Researcher: The target is a PIN domain-containing protein from Catellatospora: MNIHVVLDSSALAAYARLDSLAVGELITVVAENGGTVGVPAPVFADTYRVVDGDERKRLTRLLTDDLYTLILPMLADDLLDVAELSLRLPLPLAHAVTQTRRHGASLATFEPGTVRADLDDYDVLSLN

The starting antibody Fv is: VH: EVQLVESGGGLVQPGRSLRLSCAASGFTFRKYVIHWARQVPGKGLEWVSGIMWDGSLTEYADSVKGRFAMSRDNAKNSLYLEMNSLRTEDTALYYCAKRVPLDGRRLVLVFDVWGQGTTVTVSS VL: DIQMTQSPSSLSASVGDRVTITCRASQSISKGLSWYQQKPGKAPKLLINSANKLQSGVPPWFSGSGSGTDFTLTISSLQPEDFATYYCQQNYNVPGTFGQGTKVEIK

Backbone model:
């Protein structure tokens, strides 16, 4: 198991927009620890849709430079878990929570309150 | 083997400027976010600023924002802190520092690589 | 920002004493707290992570406890090499903030 951290849309958007050092440092430090940062596919798509210009170029580099990051697919094995969570959570976040659980990872987020019912405090890395 | 070496500290009057340098060796400097921290007499350790690996983003503590400017030169493995409009409360031992992960189920980031520091004294 | 407040700011103790240092966070940080030791002229050294996990090579008379907002570093039997300044740092948010330090001096 080499996924140490999963990003939600808030974290990925901050990376793309250069709003915070936190996600960039996290990517490098996870790699130093022998792990990988996971980007859920719906989180990538959601973020791409709301950022622009050079921000999208920064996201696209994640697809081509996968030494430090991995896009996490939505698979049939996940669908019931994602569907159940999506009754209360936006679909990208529902998938991110499911992937966090599947990999035994931490969810990195600027919005830790949104997952309080779904992940233990131990499994949430607040980027605030 | 991993080293950070600070320089450029000294005694300056309030309102003046000073430039600190940090020389890095023993790791691939251009891949890392690097930080400045300071040890303030009576207040202890305080984060000052950090810079993205390519210099694209710098962040500052509220106490120094607008007065300090951080930069890096990846070709020279060097980090800089321009300190303008210095105040007596900026008197401190200044460190550059790098975070490392700790092993374990949950990722934890700590400052575990530090230089030896350079002293800045702001006094009349 | 999460403010970290240490108590006391300094203390005097003798070799063999039990020493207790506290750190309070302005909001819950769960177990996201580290303790550092710093000796004069040296960089800070990590002692304890995740509130209570001793780092490799740290003597067994150091311990940490707490969760939420209130945390304690305990030195159960102070040794001559333990006279130093101790800092807490929250690791709950990135980049994190430090307490102001506690100087432990020889009586």

Where does it sit?

Modeller: Its heavy chain covers the target's helical stretch from L21 to N33, while its light chain reaches the tail around S126. H: and L: mark the antibody chains, each numbered sequentially, and unprefixed residues belong to the target. All structures and binding outcomes here are computed, not measured.

Researcher: The starting design is our reference. H:Y32 lies against T28 and E32. Is H:Y32->R an upgrade?

Modeller: No, it's a predicted sideways move, so the reference stands. Arginine forms a salt bridge with E32 but leaves T28, and those changes may cancel.

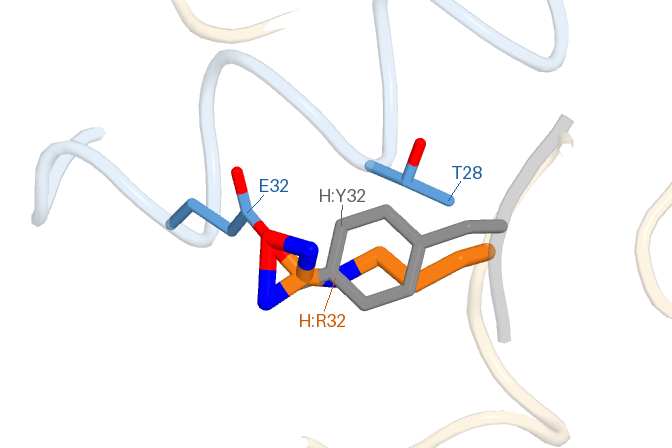
H:Y32->R beside T28 and E32, with the old side chain gray, the new one orange and target residues blue. These views use one predicted model apiece and draw its polar contacts as dashes; the text counts only contacts that most of the models share.

Researcher: H:M52 contacts L21 and G24, H:P101 meets V29, E32 and N33, and H:D103 grazes N33. Does H:M52->W + H:P101->D + H:D103->Y reduce affinity?

Modeller: Yes, predicted affinity falls sharply, and no reliable complex emerges. Bulk near G24 or charge beside V29 could be responsible, but neither is isolated.

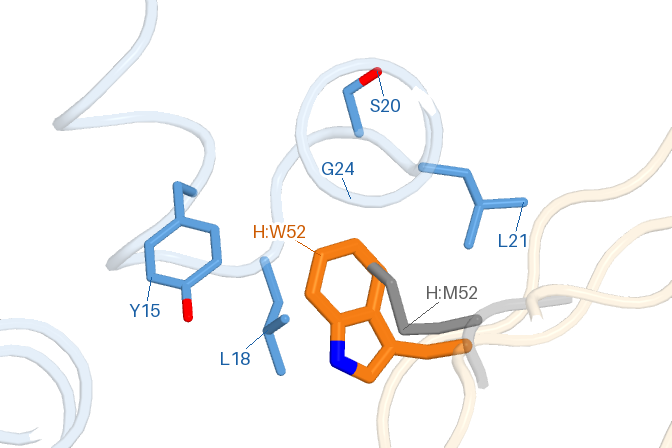
H:M52->W with target Y15, L18, L21 and G24.

Researcher: H:I51 brushes L21, L:Y92 contacts S126, and L:V94 rests against A22. Would H:I51->F + L:Y92->T + L:V94->P be worth keeping?

Modeller: No, modelled binding declines steeply, with no dependable placement. Proline removes a backbone hydrogen-bond donor near the target's tail, though any of the mutations might be at fault.

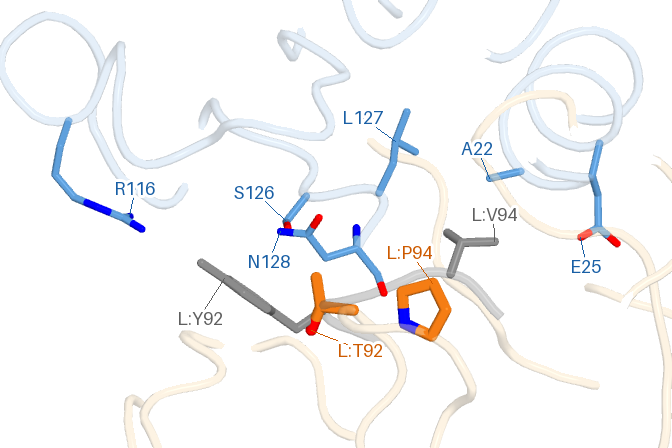
L:V94->P + L:Y92->T, laid onto the reference pose, near A22 and S126 to N128.

Researcher: Take H:P101 alone, beside V29, E32 and N33. Is H:P101->L an upgrade?

Modeller: Yes, a large predicted upgrade, and this candidate becomes the reference. Leucine keeps V29 and N33, leaves E32 and reaches V30, while H:L107 shifts from V30 to H4. The longer nonpolar side chain probably covers the helix's valines better, and removing proline may also let the loop settle.

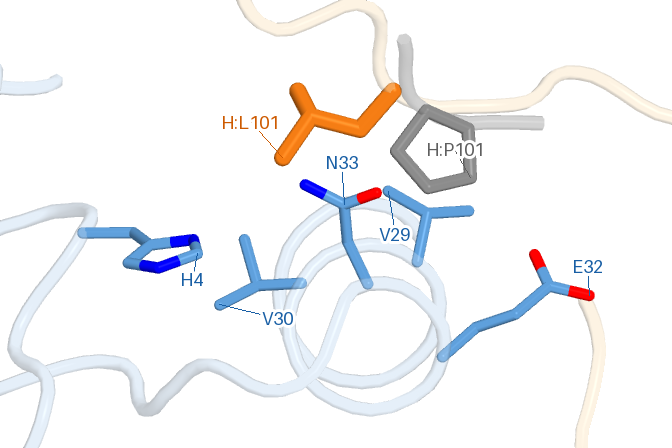
H:P101->L among target H4, V29, V30, E32 and N33.

Researcher: H:Y32 now also hydrogen-bonds to E32. H:L57 contacts L18, S20 and L21, and H:E59 touches S20 and L21. Does H:Y32->R + H:L57->Y + H:E59->P reduce affinity?

Modeller: Yes, the prediction is weaker. Arginine pairs with E32 and tyrosine hydrogen-bonds to the D19 backbone, but proline keeps only L21, and H:K31 loses its hydrogen bond to Y68. Since H:Y32->R was neutral earlier, the other mutations are likelier causes.

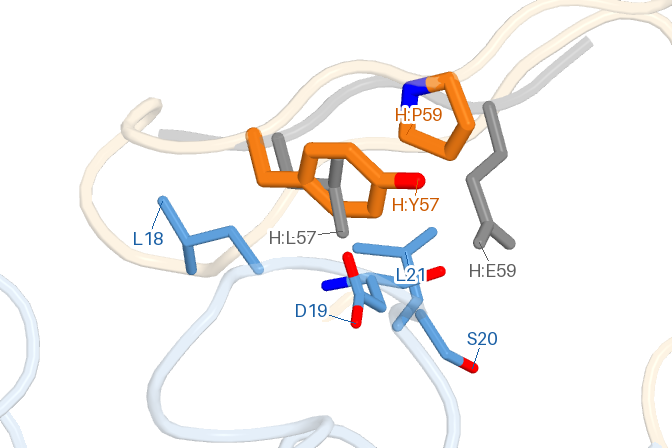
H:L57->Y + H:E59->P alongside target L18 to L21.

Researcher: H:S56 sits against L18. Would H:S56->A be worth keeping?

Modeller: Not especially; predicted binding barely changes, and serine stays. Alanine still touches L18, suggesting the hydroxyl contributes little. A new salt bridge between H:D54 and R58 brings no evident benefit.

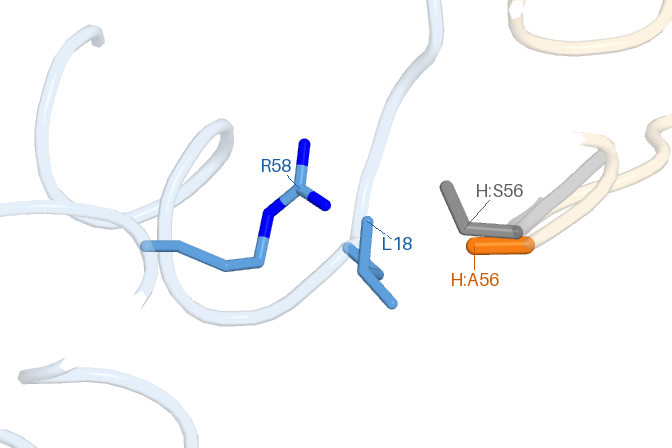
H:S56->A with target L18 and R58.

Researcher: H:G50 only skims L21. Is H:G50->R an upgrade?

Modeller: No, it's a severe predicted downgrade, leaving no trustworthy binding geometry. A long, charged side chain probably cannot fit where glycine sits, so even a position with little contact can matter.

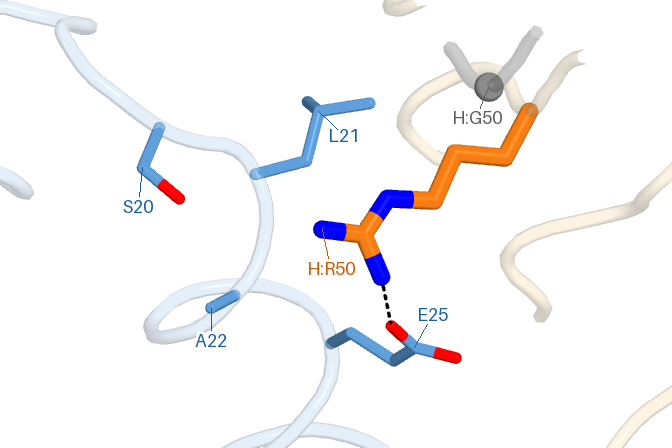
H:G50->R near target S20, L21, A22 and E25.

Researcher: H:G50 and H:I51 lie at the edge of L21, and H:M52 covers L21 and G24. Does H:G50->N + H:I51->V + H:M52->W reduce affinity?

Modeller: Yes, computed affinity drops heavily, and the antibody finds no convincing position. Crowding around L21 would fit the earlier candidates that enlarged H:G50 or H:M52, although the blame cannot be divided.

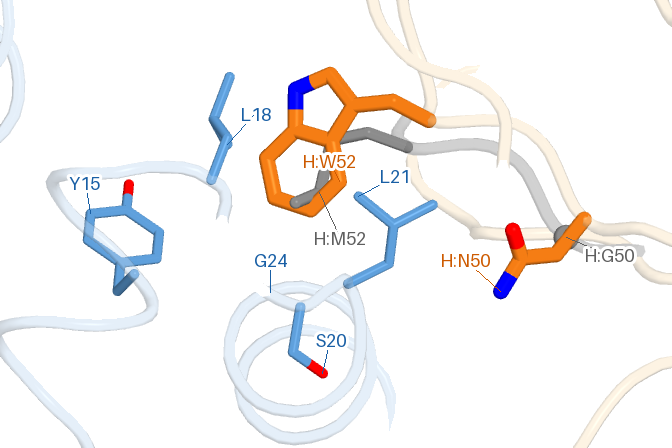
H:M52->W + H:G50->N near target Y15, L18, L21 and G24.

Researcher: H:I51 grazes L21, H:R99 forms a salt bridge with E25, and H:R106 contacts Y122 and hydrogen-bonds to the V124 backbone. Would H:I51->P + H:R99->Q + H:R106->E be worth keeping?

Modeller: No, expected binding declines drastically, and the complex is too uncertain to read. Glutamine cannot supply the charge that pairs with E25, glutamate puts an acid near the target's D121, and proline may distort its strand. Each is a plausible cause.

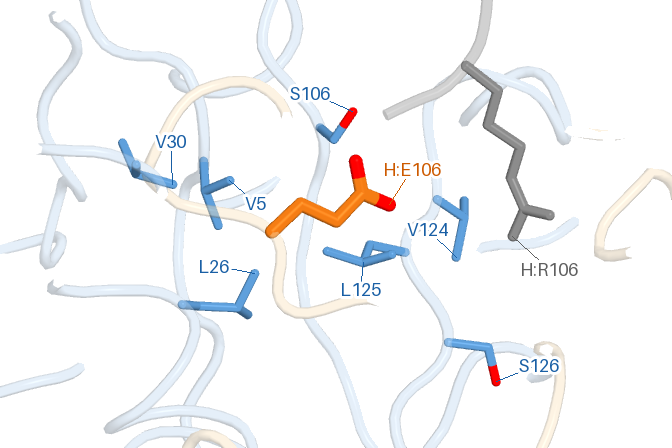
H:R106->E, laid onto the reference pose, near target S106, V124, L125 and S126.

Researcher: L:Y92 makes only glancing contact with D121 and S126 in this reference. Is L:Y92->F an upgrade?

Modeller: No, the models call it a sideways move, and tyrosine stays. Phenylalanine rests against S126, so the hydroxyl seems dispensable in this setting.

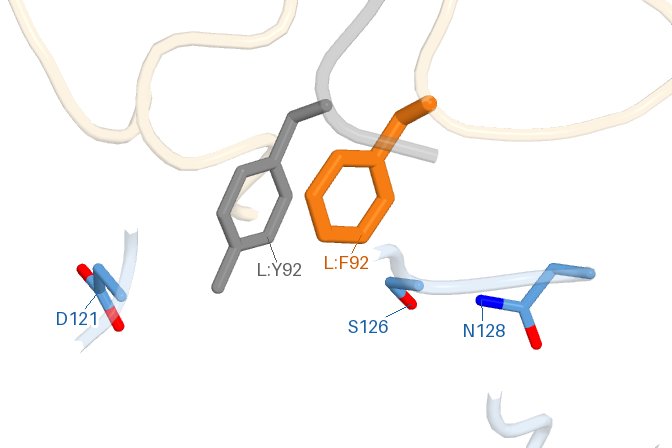
L:Y92->F beside target D121, S126 and N128.

Researcher: H:L109 lies across E25, L26 and V29. Does H:L109->D reduce affinity?

Modeller: Yes, it reduces predicted affinity. Aspartate holds no lasting contact with the target, and H:W53 slips off T28. A short acid probably suits neither the nonpolar L26 and V29 nor the like-charged E25.

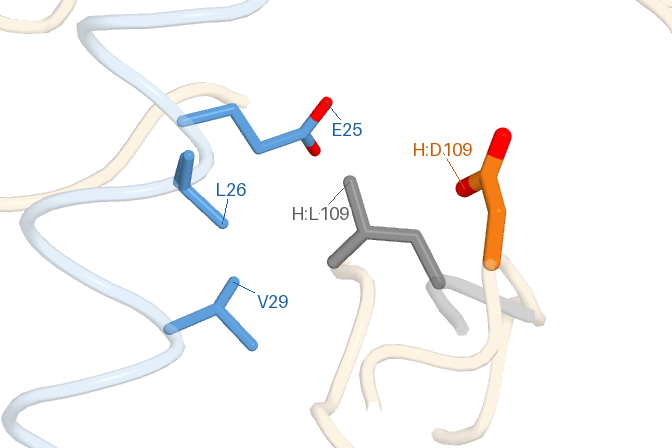
H:L109->D facing target E25, L26 and V29.

Researcher: H:K31 hydrogen-bonds to Y68, and H:R99 pairs with E25. L:V94 contacts A22 and L127, its backbone bonding with those of S126 and N128. Would H:K31->I + H:R99->S + L:V94->L be worth keeping?

Modeller: No, predicted binding declines greatly, without a credible arrangement of the complex. Removing H:R99 again makes the E25 salt bridge a suspect, but the accompanying mutations prevent a firm conclusion.

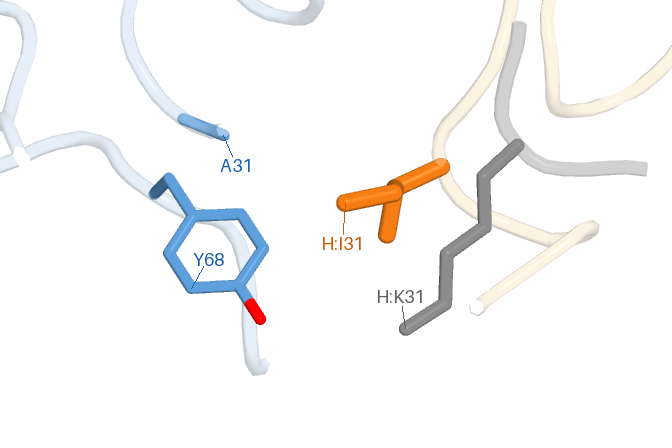
H:K31->I with target A31 and Y68.

Researcher: H:Y32 touches T28 and hydrogen-bonds to E32, L:N93 contacts N128, and L:P95 just reaches N128. Is H:Y32->F + L:N93->E + L:P95->Q an upgrade?

Modeller: Yes, a large one in the predictions, making this the reference. Phenylalanine keeps T28 and E32 without the hydrogen bond, and glutamate touches S126 and N128. Glutamine makes a backbone-to-backbone hydrogen bond with N128, perhaps because it offers the amide hydrogen that proline lacks. Elsewhere, H:D103 gains a hydrogen bond to H4. Better pairing with the tail may explain the gain, but no single mutation can be credited.

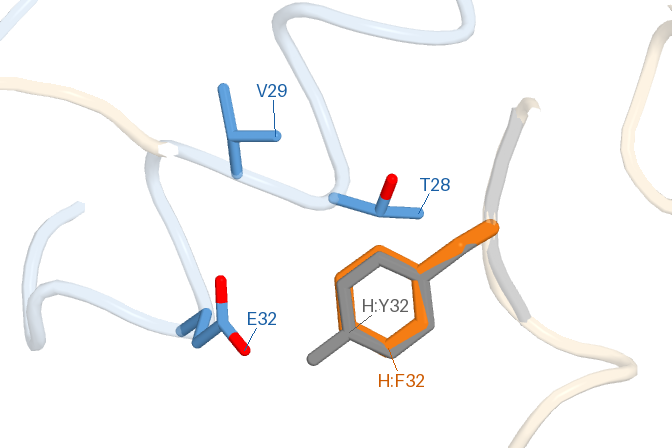
H:Y32->F beside target T28, V29 and E32.

Researcher: H:L101 covers V29, V30 and N33. Does H:L101->R reduce affinity?

Modeller: Yes, modelled affinity falls, so leucine stays. Arginine keeps V29 and N33 and reaches H4, but gives up V30, while H:D103 loses its bond to H4. As with proline, missing V30 may be the cost.

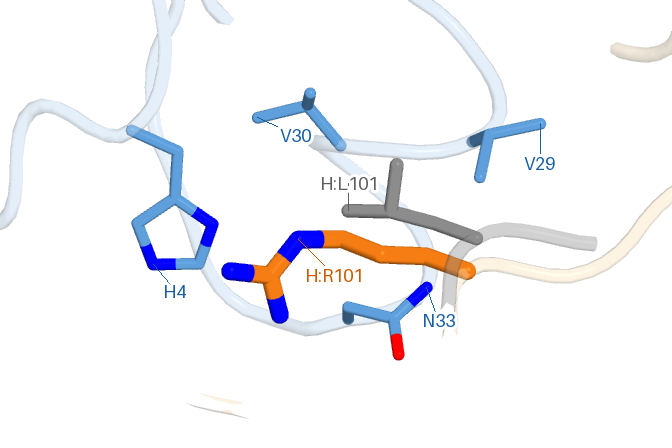
H:L101->R among target H4, V29, V30 and N33.

Researcher: Which design comes out best overall?

Modeller: The one carrying H:P101->L + H:Y32->F + L:N93->E + L:P95->Q. It has a confidently modelled interface and far better predicted binding than the start.

Its sequence is: VH: EVQLVESGGGLVQPGRSLRLSCAASGFTFRKFVIHWARQVPGKGLEWVSGIMWDGSLTEYADSVKGRFAMSRDNAKNSLYLEMNSLRTEDTALYYCAKRVLLDGRRLVLVFDVWGQGTTVTVSS VL: DIQMTQSPSSLSASVGDRVTITCRASQSISKGLSWYQQKPGKAPKLLINSANKLQSGVPPWFSGSGSGTDFTLTISSLQPEDFATYYCQQNYEVQGTFGQGTKVEIK

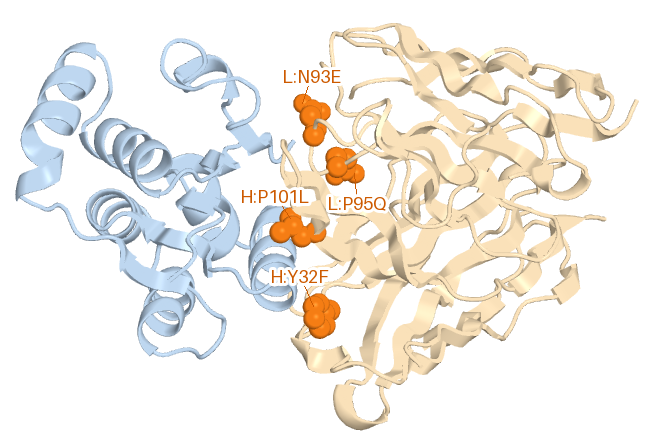
The whole final complex, with the target pale blue, the binder pale orange and side chains that differ from the start as orange spheres.

Researcher: What does this target want from a binder?

Modeller: The predictions favor nonpolar side chains over V29 and V30, with the clearest evidence for H:L101 and H:L109. The helix's acids take polar partners: H:R99 and H:H35 at E25, and H:K98 at E32. H:M52 and H:L57 cover L21, and H:F32 and H:W53 meet T28, though their individual worth is untested. At the far end, the favored design has H:R106 pairing with D121, and L:V94 and L:Q95 bonding backbone to backbone with the tail.

H:S56 and L:Y92 tolerate conservative swaps. The predictions argue against arginine at H:G50 or H:L101 and aspartate at H:L109. More tentatively, since the evidence comes from combined mutations, they discourage enlarging H:M52 or replacing H:I51, H:R99 or L:V94.